# Mutating a minibinder against aspartate kinase

The target is aspartate kinase from Alphaproteobacteria, possibly a single domain of it.

Target sequence: MSILVMKFGGTSVANLDRIQRAAKRVAIEVAKGHDVIVIVSAMAGETNKLVGWVQETSPFYDAREYDAVTSSGENVTAGLMALRLQEMDIAARSWQGWQVPLVTTSAHGSARIEDIPTDNILRKFREGMKVAVVAGFQGLSPEGRITTLGRGGSDTTAVAFAAAFGAVRCDIYTDVDGVYTTDPASARRPASSTASPSRRCWSSPLSAPRCSRPGRSSWRCATR

Starting binder, the first reference: EDLVIRITPSEDGGRPVFDVELYRDTEDGLELIDEDDLEDLEEIMEYIQILLAAYTEEWRRRNR

In silico complex, binder last:
Amino acid sequence: MSILVMKFGGTSVANLDRIQRAAKRVAIEVAKGHDVIVIVSAMAGETNKLVGWVQETSPFYDAREYDAVTSSGENVTAGLMALRLQEMDIAARSWQGWQVPLVTTSAHGSARIEDIPTDNILRKFREGMKVAVVAGFQGLSPEGRITTLGRGGSDTTAVAFAAAFGAVRCDIYTDVDGVYTTDPASARRPASSTASPSRRCWSSPLSAPRCSRPGRSSWRCATR
Amino acid sequence: EDLVIRITPSEDGGRPVFDVELYRDTEDGLELIDEDDLEDLEEIMEYIQILLAAYTEEWRRRNR
């Protein structure tokens, strides 16, 4: 069974109607015989609302609690997408970042992906799950805290899942306005962009095994 | 305007590459706008940002 990754940006899941349209696209791929990993953003305005609540509650907030709050929007979208797929008689389940787990650094608000263990999701596919709906933008630090990824992290996450799971294709759904709305406003200033490029975080020896398996292993070779 | 970026692992002369395609997502299906082959996964993310920015700028010029 081949695995497909589909990522829906915030405009593609902006409201319930959009979530239904996205679910129909997922259903088409399931009908073709794919197991599908879906990565979702928060619904329109949800992240801004959550950020506003944090800032109103604590102007100098603890970044760890900031991530705990602001990651909730993707949890909502993931659950709603899974429910919509279940209404279509598709075996779908939501996955929060800690449930995968999507392992990240401890840099809250700008965490980088370090590993995506595949065993939990693959086992569920073998047990009959057809769609894993992953809440985007969130992961798990070594300390067991919820993290959020940095600017551009959701598209990086989709490619990282495609590489980790050996997906046959990765489709990223966005729009012209999405170029400006897929990057949360919480990102550090460009002057601090001396942070390591994201391409280094997953090309480590631990995440880039030797290319010993032709065909489906080209993702793993490229991530080296 | 709705868009899809499709990334497919492939080969060019036995070397692993990635086909990166940009589509306009219409009610009648996907319409190819642009495509490229890239060898480095990290380049794919940078390319995606450039491609979207260029297309978005052109789309906005047409719709002013």
């Amino acid at each position: 069974m081949s695995i497909l990754v589909m990522k829906f940006g915030g405009t593609s899941v902006a409201n319930l109607d959009r979530i239904q349209r996205a679910a129909k696209r997922v259903a088409i791929e399931v009908a073709k015989g794919h197991d599908v990993i879906v990565i979702v953003s928060a619904m329109a305005g949800e992240t801004n609302k959550l950020v506003g609540w944090v800032q109103e509650t604590s102007p100098f907030y603890d970044a760890r609690e900031y991530d705990a709050v602001t990651s909730s929007g993707e949890n909502v979208t993931a659950g709603l997408m899974a429910l919509r797929l279940q209404e279509m008689d598709i075996a779908a389940r939501s996955w929060q970042g800690w449930q995968v787990p999507l392992v990240t650094t401890s840099a809250h608000g700008s965490a980088r992906i370090e590993d995506i263990p595949t065993d939990n999701i693959l086992r569920k596919f073998r047990e009959g799950m057809k769609v894993a709906v992953v809440a985007g933008f969130q992961g798990l630090s070594p300390e067991g805290r919820i993290t959020t990824l940095g600017r551009g992290g959701s598209d990086t996450t989709a490619v990282a899942f495609a590489a980790a799971f050996g997906a046959v294709r990765c489709d990223i759904y966005t729009d012209v306005d999405g170029v400006y709305t897929t990057d949360p406003a919480s990102a550090r200033r460009p002057a601090s962009s001396t942070a390591s490029p994201s391409r280094r975080c997953w090309s480590s020896p631990l995440s880039a095994p030797r290319c010993s398996r032709p065909g489906r292993s080209s993702w793993r070779c490229a991530t080296r | 305007e709705d868009l899809v970026i499709r990334i497919t692992p492939s080969e060019d002369g036995g070397r692993p590459v990635f086909d990166v395609e940009l589509y306009r997502d219409t009610e009648d299906g996907l319409e190819l706008i642009d495509e490229d082959d890239l060898e480095d996964l990290e380049e794919i993310m940078e390319y995606i940002q450039i491609l979207l920015a260029a297309y978005t700028e052109e789309w906005r010029r047409r719709n002013r």

All structures here are modelled, and every verdict on binding is a prediction drawn from them rather than a measurement.

## I5L and D25Q

Problem: What happens with I5L in the binder's first strand and D25Q in its second?

Solution: The design underperforms the reference in silico. Leu5 keeps the backbone hydrogen bond to target Ile172 and adds packing there. Gln25 rests against target Tyr173, giving up Asp25's salt bridge to target Arg25. Losing that charge pair is a plausible cost, though neither mutation is tested alone.

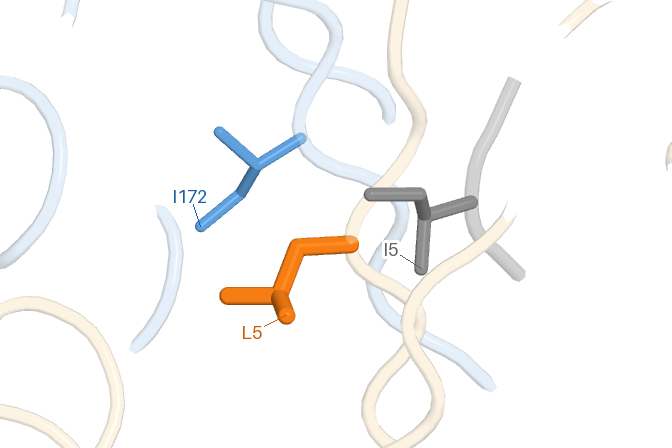
I5L beside target Ile172, with the old side chain gray, the new one orange and the target blue. Only one of the repeated predictions is pictured each time, with dashes for its possible hydrogen bonds; the discussion ignores those that don't recur across predictions.

## E39F

Problem: Does E39F, which puts an aromatic ring in a binder loop, make a difference?

Solution: It performs about level with the reference in silico and is not kept. The pose shifts, but neither Glu39 nor Phe39 has a lasting target contact, so the ring apparently finds nothing to pack against.

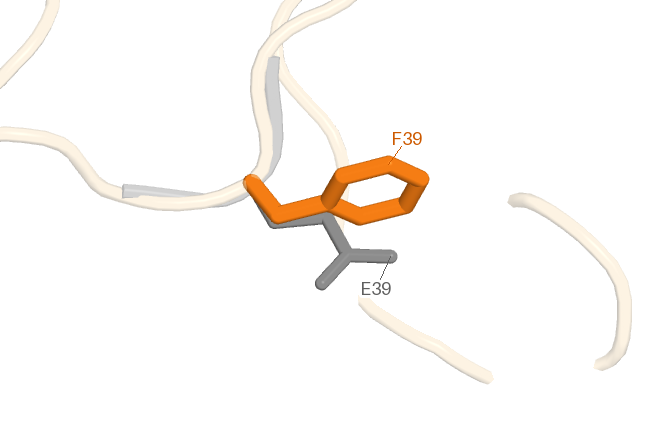
E39F, with the old binder overlaid on the new pose and no target residue near enough to draw.

## D25W

Problem: How does the binder fare with D25W in its second strand?

Solution: In silico, it underperforms the reference. Trp25 lies against target Arg21, Arg25 and Tyr173, but cannot form aspartate's salt bridge to Arg25. Both designs with a neutral residue here fall behind, suggesting that this basic patch prefers a negative charge to extra packing.

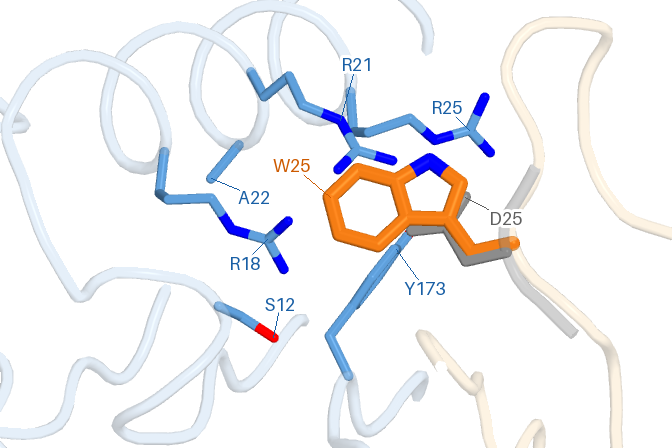
D25W among target residues including Arg21, Arg25 and Tyr173.

## E1V and E42L

Problem: What follows from E1V at the binder's N-terminus together with E42L in its helix?

Solution: The pair underperforms the reference by a wide margin in silico. Val1 retains Glu1's backbone hydrogen bond to target Val176 but not its packing there. Position 42 has no persistent target contact before or after. As the pose shifts, binder Met45 loses target Thr156, and binder Thr56 stops packing against Val176. Either mutation could be responsible.

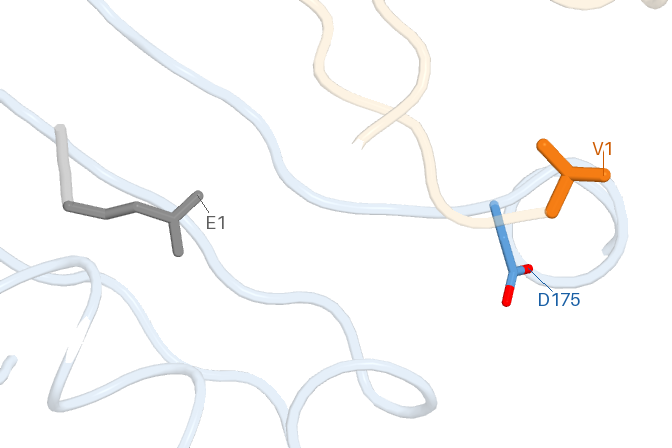
E1V next to target Asp175.

## I5T and P9D

Problem: What do the polar mutations I5T and P9D do in the binder's first strand?

Solution: This design greatly underperforms the reference in silico. Thr5 preserves the backbone bond to target Ile172. Whereas Pro9 sits against target Val168 and Trp219, Asp9 meets Ser218 and Trp219, and binder Leu3 and Leu52 also shed some packing. A carboxylate may suit proline's nonpolar surroundings poorly, but its effect cannot be separated from that of I5T.

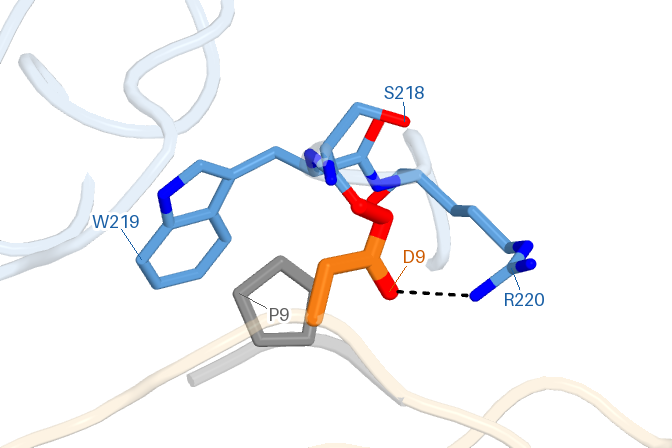
P9D with target Ser218, Trp219 and Arg220.

## L3Y and T56W

Problem: How do two larger side chains fare, L3Y in the binder's first strand and T56W in its helix?

Solution: They roughly match the reference in silico and are not adopted. Tyr3 keeps the backbone bond to target Thr174 and contact with Val176, but loses packing against Thr174 and Asp175. Trp56 trades threonine's hydrogen bond to target Val176, and its packing with Val176 and Tyr180, for contact with Ser204 and Pro205. The binder adopts a different pose, where gains may offset losses.

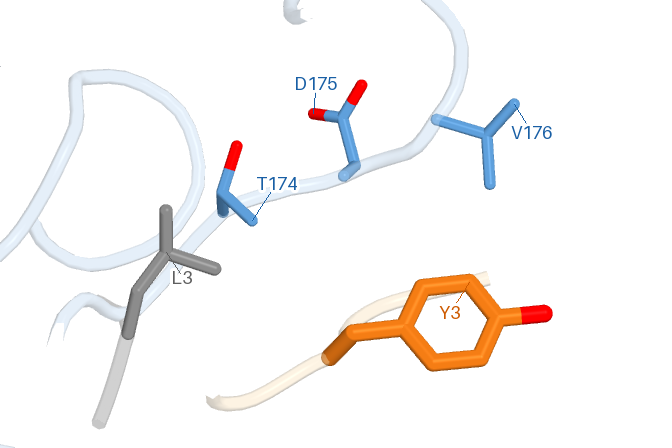
L3Y alongside target Thr174, Asp175 and Val176.

## E1A and E42I

Problem: What if the binder's terminal and helical glutamates change through E1A and E42I?

Solution: The result underperforms the reference heavily in silico. Ala1 touches target Tyr173 instead of bonding to the Val176 backbone, while Ile42, like Glu42, stays off the interface. Binder Asp2 gains backbone bonds to target Thr174 and Asp175 but loses its salt bridge to Arg18. This rearranged terminus may be costly, although position 42 could also contribute.

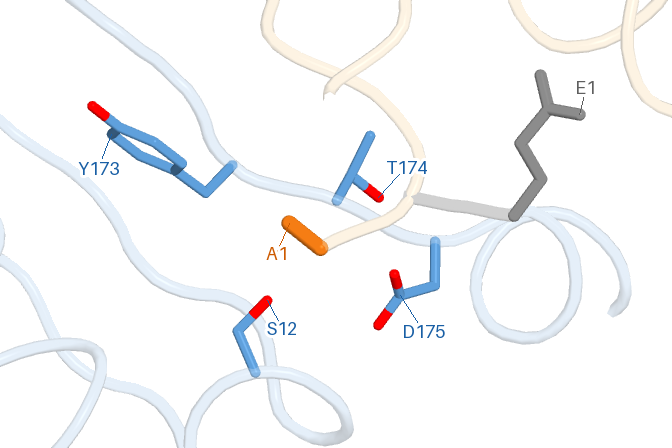
E1A near target Ser12, Tyr173, Thr174 and Asp175.

## E1Y and R60K

Problem: Where does the binder stand with E1Y at its terminus and R60K late in its helix?

Solution: In silico, it substantially underperforms the reference. Tyr1 only grazes target Arg18, Arg21 and Thr174, and the backbone bond to Val176 is gone. Lys60 keeps the positive charge but neither arginine's salt bridge to target Asp177 nor its packing with Tyr180. Every design replacing Glu1 does much worse, hinting that it matters, though each carries a second mutation.

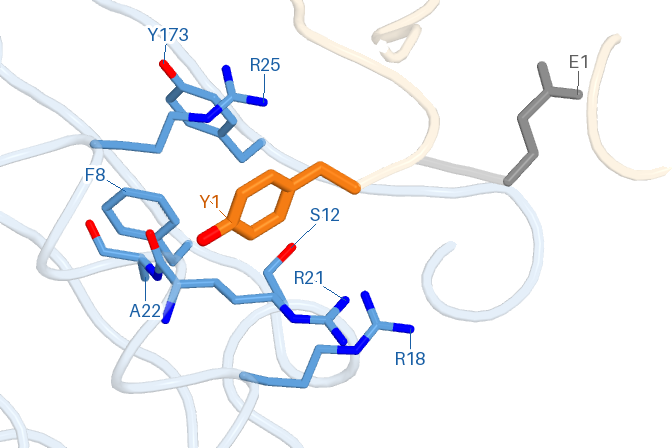
E1Y amid target residues including Arg18, Arg21 and Tyr173.

## I7V and Y55W

Problem: What comes of pairing I7V in the binder's first strand with Y55W in its helix?

Solution: The combination sharply underperforms the reference in silico. Val7 holds the backbone bond to target Cys170 but, one carbon smaller, no longer reaches Trp219. Trp55 merely brushes target Val176, against which Tyr55 packs. Poorer nonpolar contact at either site could explain the drop.

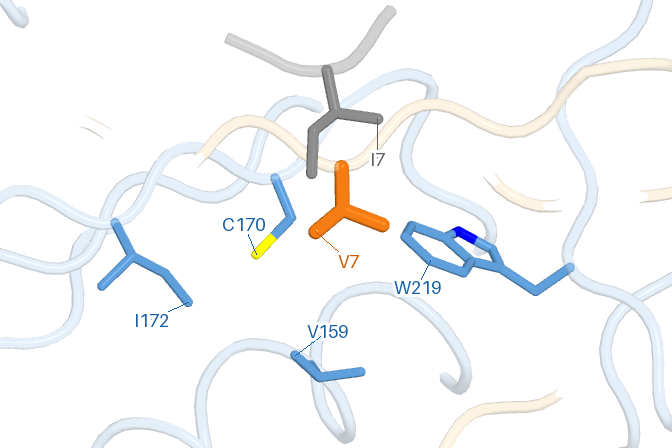
I7V with target Val159, Cys170, Ile172 and Trp219.

## W59A

Problem: What is the effect of W59A, near the end of the binder's helix?

Solution: The mutant underperforms the reference in silico. Trp59 leans on target Val176, whereas Ala59 makes no stable contact, and binder Glu1 also loses its packing there. The large ring probably helps cover this hydrophobic side chain.

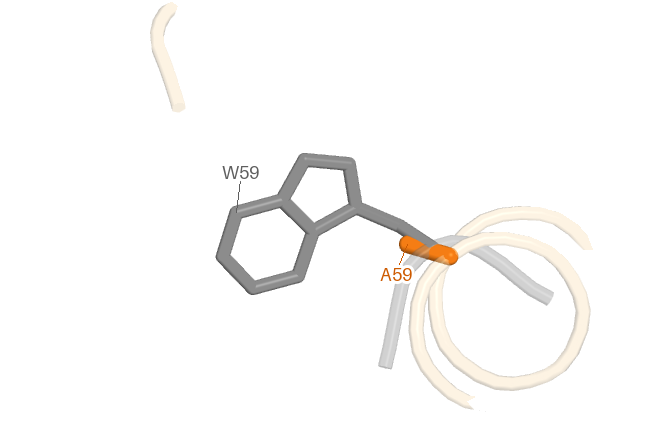
W59A, with no target residue within drawing distance.

## D34N

Problem: Does neutralizing a charge with D34N, in the binder's third strand, matter?

Solution: The design outperforms the reference in silico and takes its place. Neither Asp34 nor Asn34 consistently touches the target, so direct contacts do not explain the gain. The shifted pose loses the salt bridge from binder Arg60 to target Asp177, which suggests that this pair is dispensable.

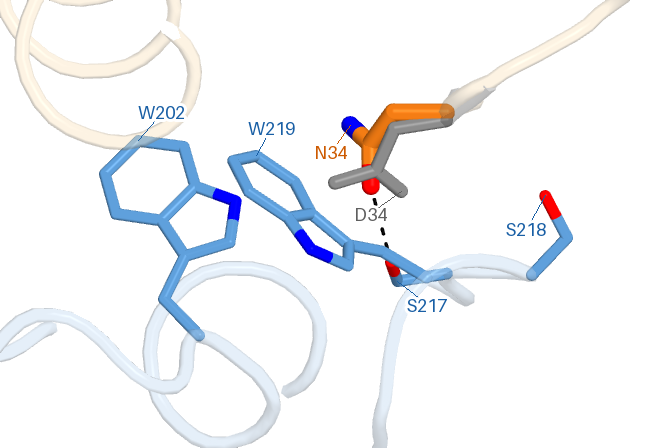
D34N with target Trp202, Ser217, Ser218 and Trp219.

## N34Q and Y55L

Problem: With Asn34 now in the reference, what do N34Q and the helix mutation Y55L bring?

Solution: Together they underperform it severely in silico. Gln34, like Asn34, has no settled target partner, and Leu55 contacts target Val176 as tyrosine does. Elsewhere, binder Glu1, Leu3 and Leu52 lose packing with target Val176, Asp175 and Thr174, respectively, while other contacts form. The mutated residues' own contacts offer no clear explanation.

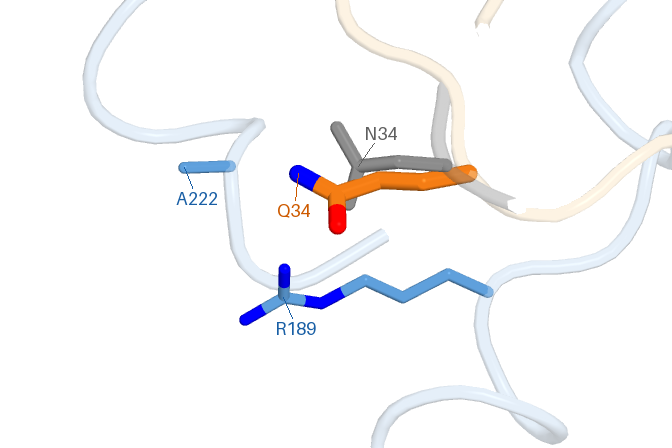
N34Q with target Arg189 and Ala222.

## L3I and L51K

Problem: How does the binder respond to L3I in its first strand and L51K in its helix?

Solution: It underperforms the reference in silico. Ile3 reproduces leucine's contacts with target Thr174 and Asp175, and position 51 has no regular contact in either form. Binder Met45 slips away from target Val159, and binder Leu52 from target Thr174, so the cost may lie in how the helix sits.

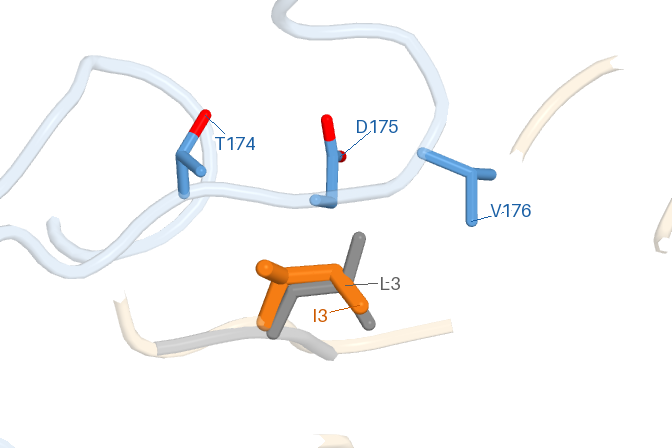
L3I beside target Thr174, Asp175 and Val176.

## M45I and I50N

Problem: What results from M45I and I50N, both in the binder's helix?

Solution: This pair outperforms the reference in silico and is carried forward with D34N. Ile45 meets the same target residues as methionine: Asp155, Thr156 and Val159. Asn50 gives up Ile50's contact with target Trp202. Binder Ile7 gains packing against target Cys170, while binder Tyr55 leaves target Val176. The less flexible isoleucine may fit its patch better, but neither mutation can be credited alone.

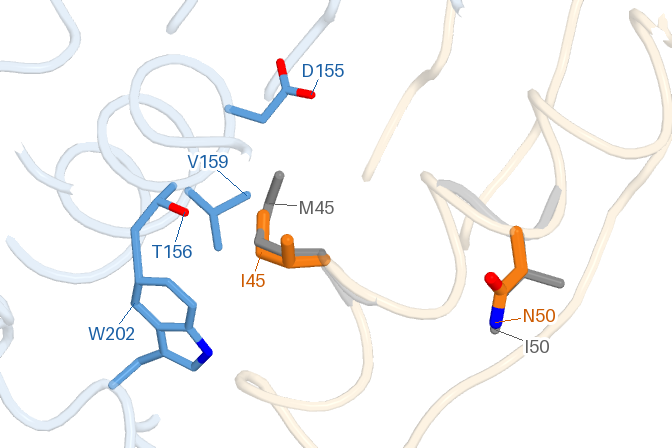
M45I and I50N with target Asp155, Thr156, Val159 and Trp202.

## L52W

Problem: What does enlarging a binder helix residue with L52W do?

Solution: By a large margin, the design underperforms the new reference in silico. Leu52 nestles against target Thr174 and Val179. Trp52 keeps Thr174, loses Val179 and forms a hydrogen bond to target Asp155. Meanwhile, binder Ile45 loses Asp155, and binder Leu3 and Ile7 lose some packing. The bulky ring seems to disturb more than its new bond repays.

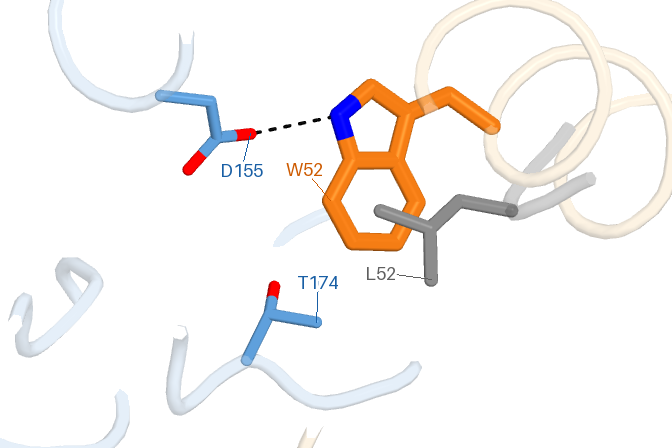
L52W next to target Asp155 and Thr174.

## What does this target want from a binder?

The best design carries D34N, M45I and I50N. It far outperforms the starting binder in silico, and its interface is modelled with confidence.

Final sequence: EDLVIRITPSEDGGRPVFDVELYRDTEDGLELINEDDLEDLEEIIEYIQNLLAAYTEEWRRRNR

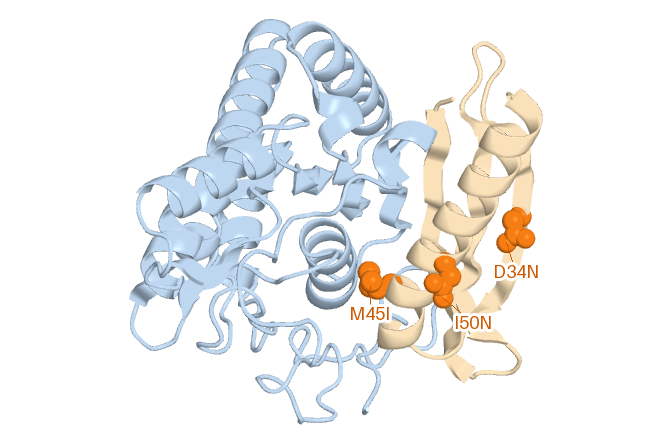
The final complex, with the target pale blue, the binder pale orange and the mutated side chains as orange spheres.

The predictions favor a binder strand paired along the target's own, with backbone hydrogen bonds from binder Glu1, Leu3, Ile5 and Ile7 to target Val176, Thr174, Ile172 and Cys170, respectively. Complementary charges flank it: binder Asp2, Arg6 and Asp25 pair with target Arg18, Asp171 and Arg25.

They also favor well-sized nonpolar side chains. Binder Ile7, Pro9, Phe18 and Leu41 gather around target Trp219. Along the binder helix, branched Ile45 meets target Val159, medium-sized Leu52 meets Val179, and large Trp59 covers Val176. Away from direct contact, neutral Asn34 is preferred to aspartate, for unclear reasons.

Predicted binding suffers with tryptophan at binder position 25 or 52, or alanine at 59. Replacing Glu1 or Glu42, shortening Ile7 and putting a charge at position 9 also look risky, although that evidence comes only from paired mutations.